The target is archaeal Endonuclease III.

Target sequence: METPERMTVITLLMRERYGDIDERPREPRDPYRTLIGCVLSHRTRDENSSRAARNLFEEIEGPLDLLTMNQDTLKELIRCSGFYNQKARSIVAISRVLVDDFGGMVPDDRATLMGLPGVGPKTADIVLSHAYQKPAIAVDVHVSRVARRLGLAPDDAGPERVKEALESLVPPDSYRFVDNAFVRHGKEYCRNSKPRCSGCFLRELCTYPGSQSQ

Starting minibinder sequence: SDAIQDILFFLMNNPGIAAEELMSPAGRREFRRFMEQLRREGLDDQAEEFAELLDFDDSAELARYLRQD

A model of the two together, with the target as the first chain:
């Protein structure tokens, strides 16, 4: 079965299994809150980064507010996020660039977003898709692992090659579903360690060698 | 403490080396001691977050996780 056909079947099975994933149009999220929230989520559990973001945005609305905040207060607000000292430095640096160079506004251009300190492809794509309604698959570690293990991208592909491969295989209307489904699959079945291949509903479509040894 | 911050700075700036060290038994033992130090200093949430780094069995995947942008 050719890769485009195989991806079509994978997507249908994932829509069946993850039918609770909401594909309805969503209201655009605030670009600054989206950007900072994504930085806070780096290398951190979702529940902890969400709490850090809530704590912070109860006290600020934009980058100028962040820049005027006492640094010990900032660190305390985001303390539950992993690497919070480094993240505090990063969000201050980002906010300074936004104020100094962009009039306090978050850019809507991918290359410009990736020029911000500590902002790479995944964060840029989250801002574009969630805040600016520009369809993009944001490749995190789960999306990357699942795509590579399913044989949809080369085993040695970096995040940009994984993004290109996935976006070539599905229409833009499906980007949000595929992104969310691959994240969920990476958490529930296709885990880093001890993937649940024997119970995986994609097992017969999967080319991952580890799926055969279980 | 300054020792904790030095370790965190190393992880952020050397993800490939850190991932390889965390795959080794000696590196895992040292990292568990680091997590115990975090708990002694009242940083239990941080210790819990970092415990997940020991759940990786592939250094390339751990390095990808540490590089996450």
């Amino acid at each position: 079965m050719e890769t485009p056909e195989r991806m079509t079947v994978i997507t249908l099975l994932m829509r069946e299994r993850y039918g609770d994933i909401d594909e309805r149009p969503r209201e655009p999220r605030d670009p600054y809150r989206t950007l900072i929230g994504c930085v806070l989520s780096h290398r951190t559990r979702d529940e902890n980064s969400s709490r850090a973001a809530r704590n912070l945005f109860e006290e600020i609305e934009g980058p100028l507010d962040l820049l005027t905040m006492n640094q010990d207060t900032l660190k305390e607000l985001i303390r539950c996020s992993g690497f919070y000292n480094q993240k505090a430095r990063s969000i201050v640096a980002i906010s300074r660039v936004l104020v100094d160079d962009f009039g306090g506004m978050v850019p809507d251009d991918r290359a410009t977003l990736m020029g911000l300190p500590g902002v790479g492809p995944k964060t840029a794509d989250i801002v574009l898709s969630h805040a600016y309604q520009k369809p993009a698959i944001a490749v995190d570690v789960h999306v990357s692992r699942v795509a590579r293990r399913l044989g949809l991208a080369p085993d040695d592909a970096g995040p940009e090659r994984v993004k290109e491969a996935l976006e070539s295989l599905v229409p833009p209307d499906s980007y949000r579903f595929v992104d969310n489904a691959f994240v969920r699959h990476g958490k529930e079945y296709c885990r880093n360690s001890k993937p649940r291949c024997s119970g995986c509903f994609l097992r017969e479509l999967c080319t991952y060698p580890g799926s055969q040894s279980q | 403490s300054d020792a904790i911050q030095d370790i965190l700075f190393f992880l952020m700036n050397n993800p490939g080396i850190a991932a390889e060290e965390l795959m080794s038994p000696a590196g895992r033992r040292e990292f568990r001691r680091f997590m115990e130090q975090l708990r002694r200093e009242g940083l239990d949430d941080q210790a819990e977050e970092f415990a997940e780094l020991l759940d990786f069995d592939d250094s390339a995947e751990l390095a990808r996780y540490l590089r996450q942008d």

All structures and binding effects described here are computed predictions, and none has been measured.

What does F56Y do to the starting design? Predicted binding is reduced. The binder's loop residue F56 rests against target N192, whereas the tyrosine variant cannot be placed reliably on the target, so no contact explains the cost of the added hydroxyl. The starting sequence remains the working design.

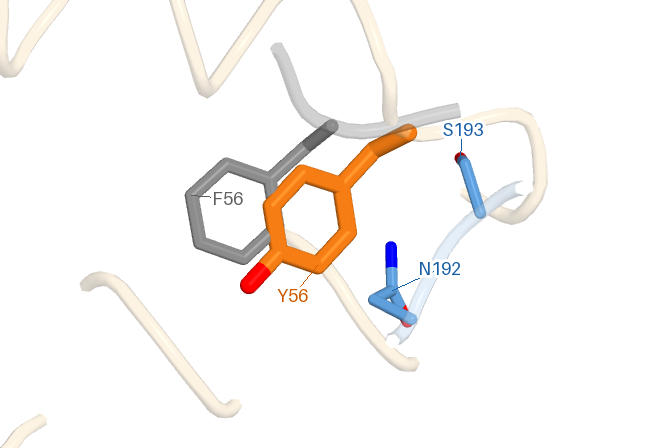
F56Y is shown near target N192 and S193, with the old side chain gray, the new one orange and target residues blue. Throughout, dashed lines are the polar contacts of just the one model drawn; the text counts only contacts that most of the models share.

How does E49N, in helix 4, fare? Predicted binding is greatly improved, and this becomes the working design. Like glutamate, asparagine touches target T44 and hydrogen-bonds to N48 and the R45 backbone. It gives up packing against R45 but adds contact with target G82 and a hydrogen bond to the C80 backbone, suggesting that a short, neutral amide suits this backbone-lined site. Elsewhere, binder E48 gains a hydrogen bond to target N48, and binder E61 a salt bridge to R145.

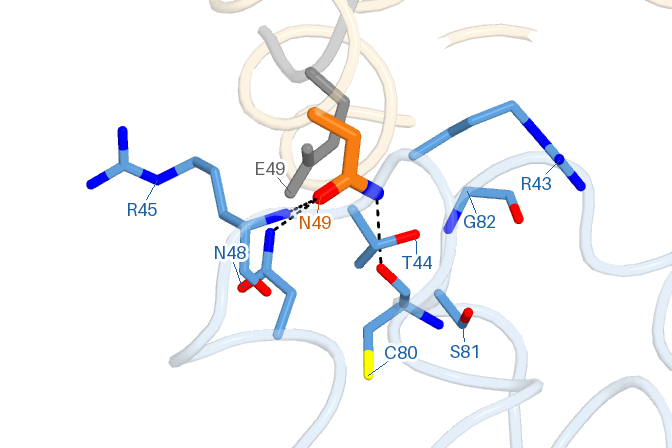
E49N is shown among target T44, R45, N48, C80 and G82.

What if E61D shortens an acid in helix 5? It is expected to hurt badly and is dropped. Glutamate lies against target V141, R145 and N192, with a salt bridge to R145 and a hydrogen bond to N192. Aspartate makes only a salt bridge to target R148, so the lost reach probably matters in this setting.

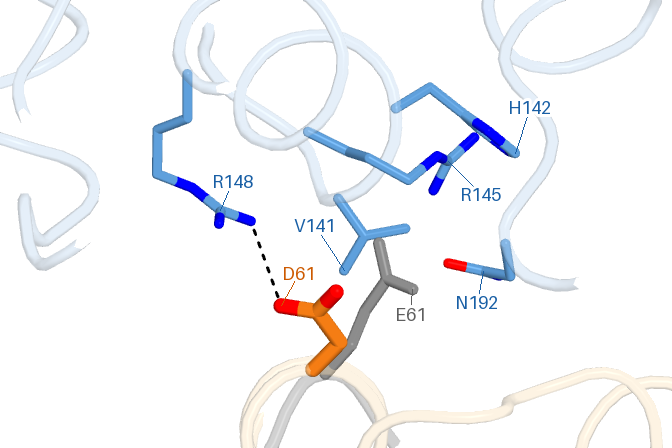
E61D is shown with target V141, R145, R148 and N192.

And E61D+D69R, which also changes the binder's last residue? The pair is predicted to be very damaging, and the working design stands. Binder E61 had its contacts around target R145, while D69 touched target G120 and bonded through its backbone to T123. The variant has no dependable placement, leaving the arginine's own effect unclear.

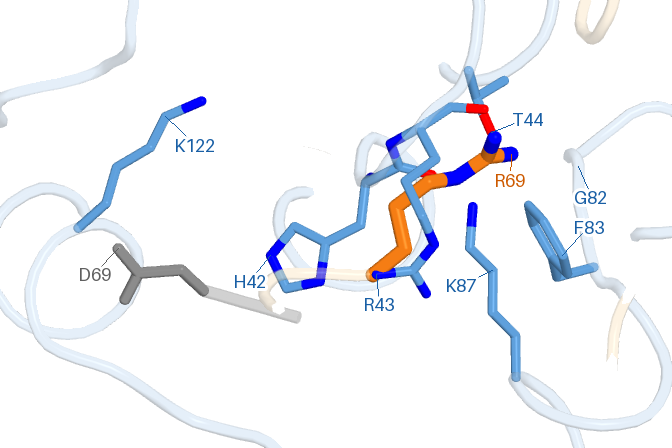
D69R is overlaid on the earlier design's pose, near target H42, R43 and K122.

What comes of L11I+R64I+D69R? Predicted binding is improved, and all three enter the working design. Position 11, in helix 1, touches target F83 with either side chain. In helix 5, R64 held a positive charge near target R148; isoleucine removes that likely repulsion and meets the nonpolar V141. Binder R69 trades contact with target G120 for H42 and G118 and forms backbone-to-backbone hydrogen bonds with K122 and T123, although it approaches the like-charged R43. The trial cannot assign credit to any one substitution.

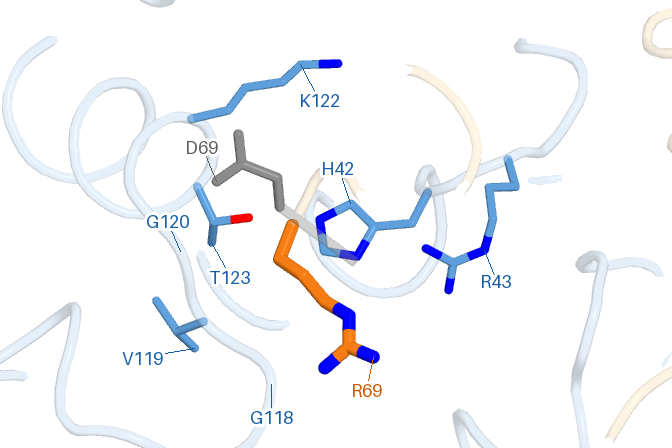
D69R is shown with target H42, R43, G118, K122 and T123.

Where does I11L+N49D+R69D lead? Predicted binding is sharply reduced, so none is kept. Binder L11 still touches target F83, while D69 exchanges the H42, G118 and K122 contacts for a backbone bond to G120. Binder D49 retains hydrogen bonds to target N48 and R45, but bonds to the G82 backbone instead of C80. Aspartate lacks asparagine's side-chain hydrogen-bond donor, which may contribute, though the two reversions could also be responsible.

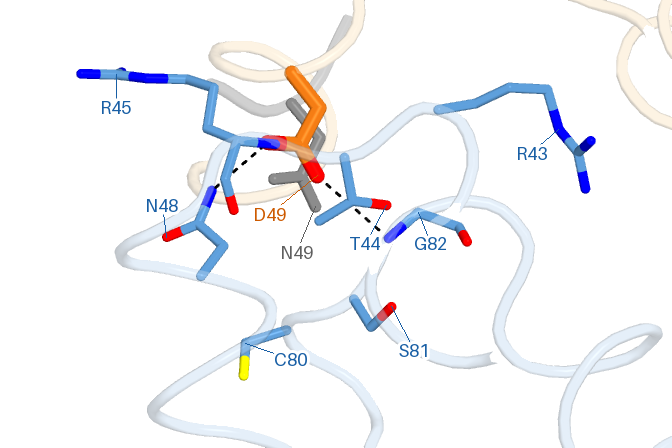
N49D is shown among target T44, R45, N48, C80 and G82.

What happens when D58Y+E61W+Q68W brings in three aromatic side chains? The combination is predicted to be highly damaging and is discarded. Binder D58 only grazed target N192, but E61 paired with target R145, and loop residue Q68 touched target K122 and bonded to the V139 backbone. No reliable complex emerges; extra bulk and lost polar contacts are plausible causes.

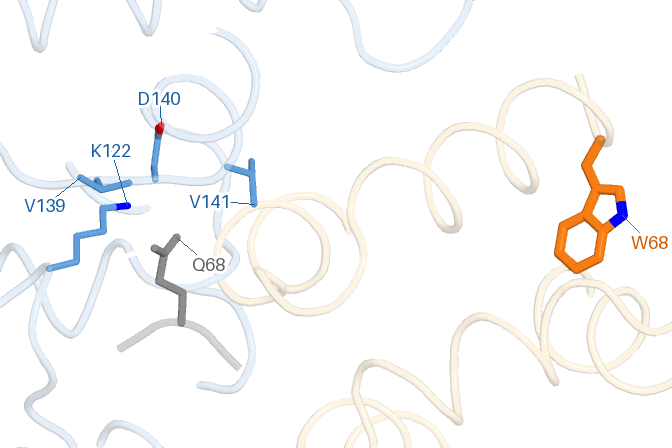
Q68W is overlaid on the earlier design's pose, beside target K122, V139, D140 and V141.

How does the loop before helix 5 respond to D57L? This substitution is expected to hurt greatly, so D57 stays. Aspartate touches target S193 and hydrogen-bonds to it. A leucine side chain cannot make such a bond, which suggests that polarity matters here, although the variant's position on the target is too uncertain to confirm it.

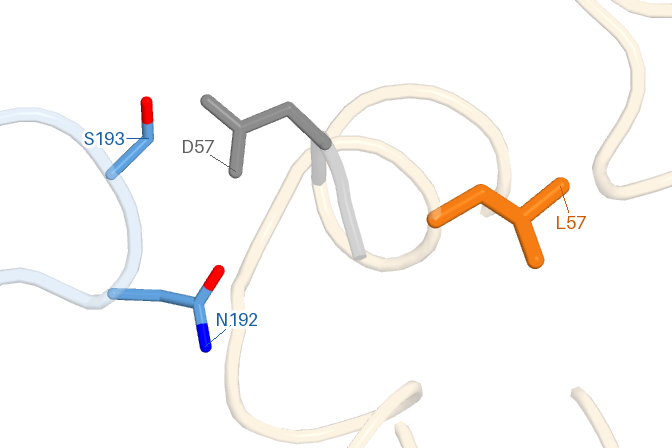
D57L is overlaid on the earlier design's pose, beside target N192 and S193.

What about L43M+N49E+A63L? Predicted binding is much reduced, and the working design is retained. The binder's loop residue L43 only brushed target R79, and A63 in helix 5 had no lasting contact. The variant cannot be positioned with confidence. Undoing the favorable asparagine at 49 is the natural suspect, but the other substitutions are not cleared.

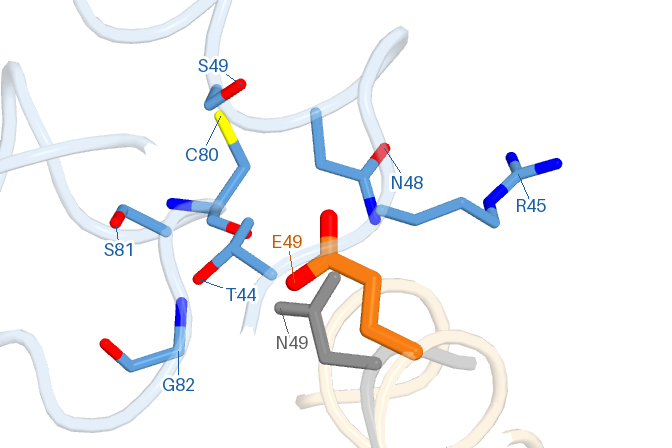
N49E is overlaid on the earlier design's pose, among target T44, R45, N48 and C80.

What is the effect of L8I+Q68E? It is predicted to be advantageous, and both substitutions are carried forward. Position 8, in helix 1, keeps its contact with target F83. Binder E68 still lies against target K122 and now forms a salt bridge with it. It also touches D140 and replaces the V139 hydrogen bond with bonds to R43 and the V141 backbone. Charge pairing is an appealing explanation, though the two changes are not separated.

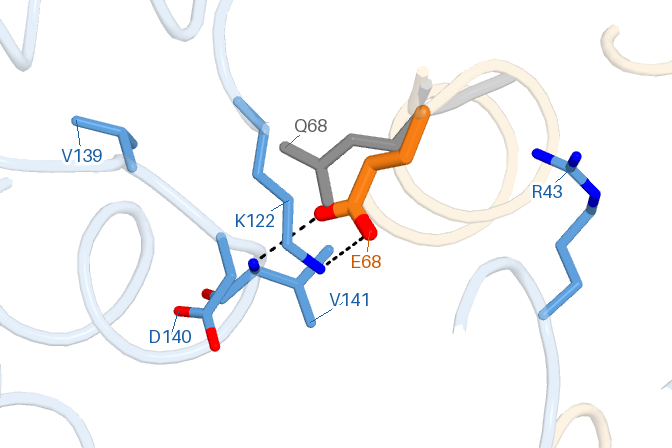
Q68E is shown with target R43, K122, D140 and V141.

How does Y65M, in helix 5, compare? It is predicted to be severely damaging, and tyrosine stays. Both side chains lie against target R43 and V141, but only tyrosine hydrogen-bonds to the T44 backbone. Binder E61 also loses its bond to target N192. Despite new hydrogen bonds elsewhere, a flexible nonpolar chain seems a poor replacement for the ring and its hydroxyl.

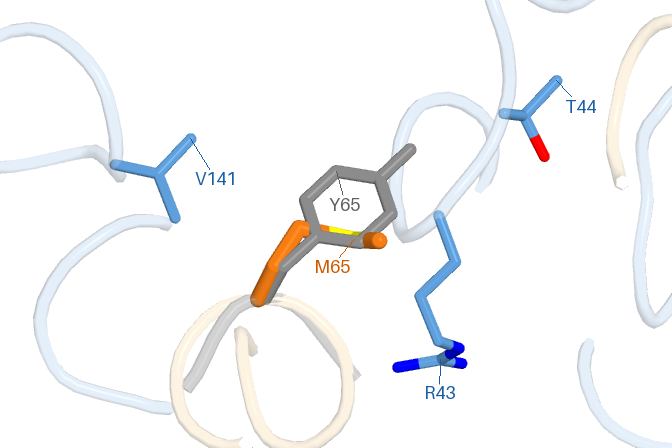
Y65M is shown with target R43, T44 and V141.

What follows from L53F+A60M+E61D? The set is expected to help and becomes the working design. Neither L53 in helix 4 nor A60 in helix 5 had a persistent contact; now F53 reaches target R43 and F83, and M60 reaches R148 and D156. Binder D61 keeps packing against target R145 and pairing with R148, but loses the R145 salt bridge and the V141 and N192 contacts. Since E61D alone was unfavorable earlier, the two larger side chains may be offsetting its cost.

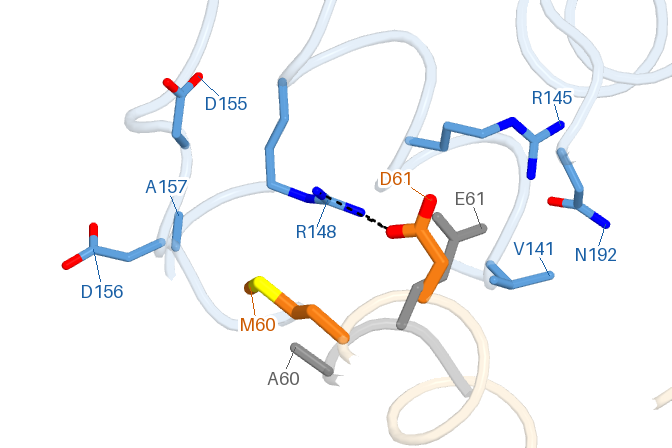
E61D and A60M are shown with target R145, R148, D156 and N192.

What does F56Y do in this background? It is predicted to be tolerated, with no clear gain, so F56 remains. Either ring rests on target N192, although binder F53 loses contact with target R43 and binder D55 loses its backbone bond to N192. Compared with the first trial, this suggests that a substitution's cost depends on the surrounding design.

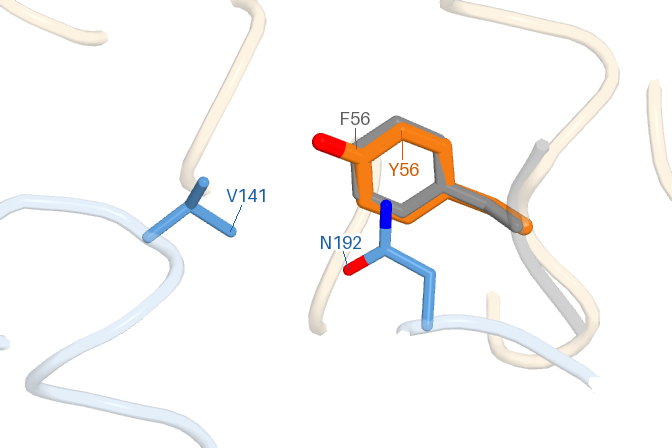
F56Y is shown with target V141 and N192.

And E52L, in helix 4? Predicted binding is essentially unchanged, and the working design keeps E52. Glutamate lies against target R45, while leucine touches both R45 and T44. The starting design's salt bridge from E52 to R45 is already absent, which may explain why the charge is dispensable.

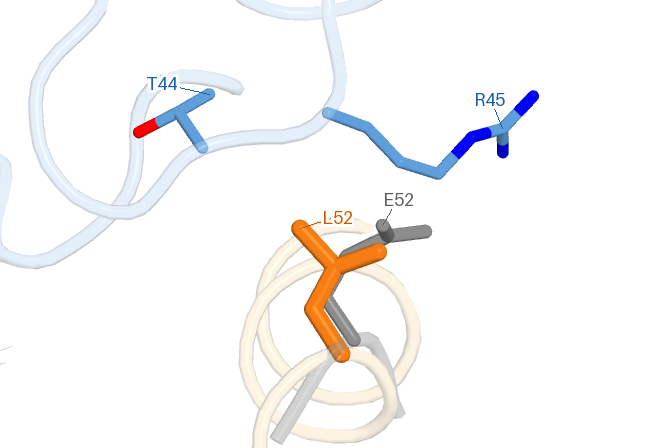
E52L is shown beside target T44 and R45.

What results from F9R+M12L+M35I? Predicted binding is strongly reduced, and all three are set aside. Binder M12, in helix 1, lay against target F83 and Q86, while F9 in that helix and M35 in helix 3 had no consistent target contact. With no trustworthy model of the complex, lost packing cannot be distinguished from a disturbance of the binder's own fold.

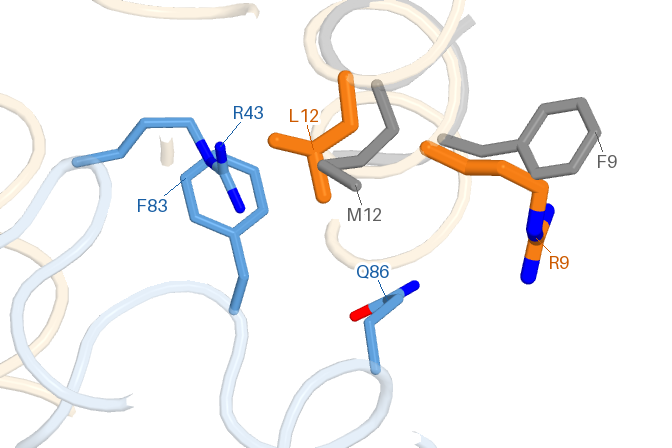
M12L and F9R are overlaid on the earlier design's pose, near target R43, F83 and Q86.

What if E68R reverses a charge in the binder's tail? It is expected to hurt severely and is not adopted. Glutamate formed a salt bridge with target K122 and a backbone hydrogen bond to R43. Arginine would bring positive charge near both, so repulsion is a reasonable inference, although no credible bound arrangement is available to show it.

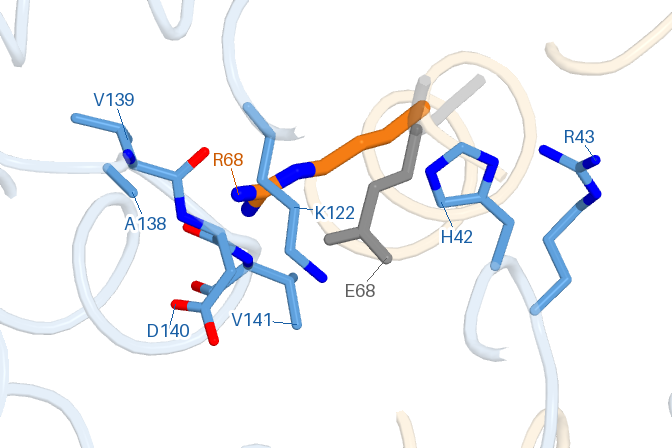
E68R is overlaid on the earlier design's pose, near target R43, K122 and D140.

The best design overall carries L8I+L11I+E49N+L53F+A60M+E61D+R64I+Q68E+D69R, and its predicted binding is greatly improved over the start.

Final sequence: SDAIQDIIFFIMNNPGIAAEELMSPAGRREFRRFMEQLRREGLDDQAENFAEFLDFDDSMDLAIYLRER

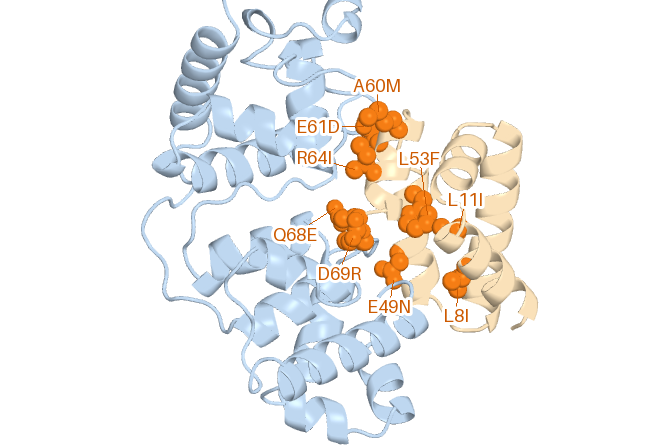
The final complex is shown with the target pale blue, the binder pale orange and side chains that differ from the start as orange spheres.

What, then, does this target want from a binder? The predictions favor asparagine at binder position 49, the clearest single gain, bonding to target N48 and the R45 and C80 backbones. Nearby, binder Q46 supplies more hydrogen bonds to the target backbone, and D45 pairs with target R51. They also favor nonpolar cover for target F83 from binder I8, M12, F50 and F53, and a tyrosine at 65 that both packs and hydrogen-bonds.

Near the target's basic residues, the favored design places acids: position 61 faces R145 and R148, and E68 faces K122. Glutamate is preferred at 61 when that position changes alone; aspartate is carried forward only alongside F53 and M60. Nonpolar M60 and I64 and the terminal R69 belong to favorable combinations, though their separate contributions are unknown. The predictions argue against an acid at 49, leucine in place of the polar D57, methionine at 65, arginine at 68, and bulky aromatics introduced together at 58, 61 and 68.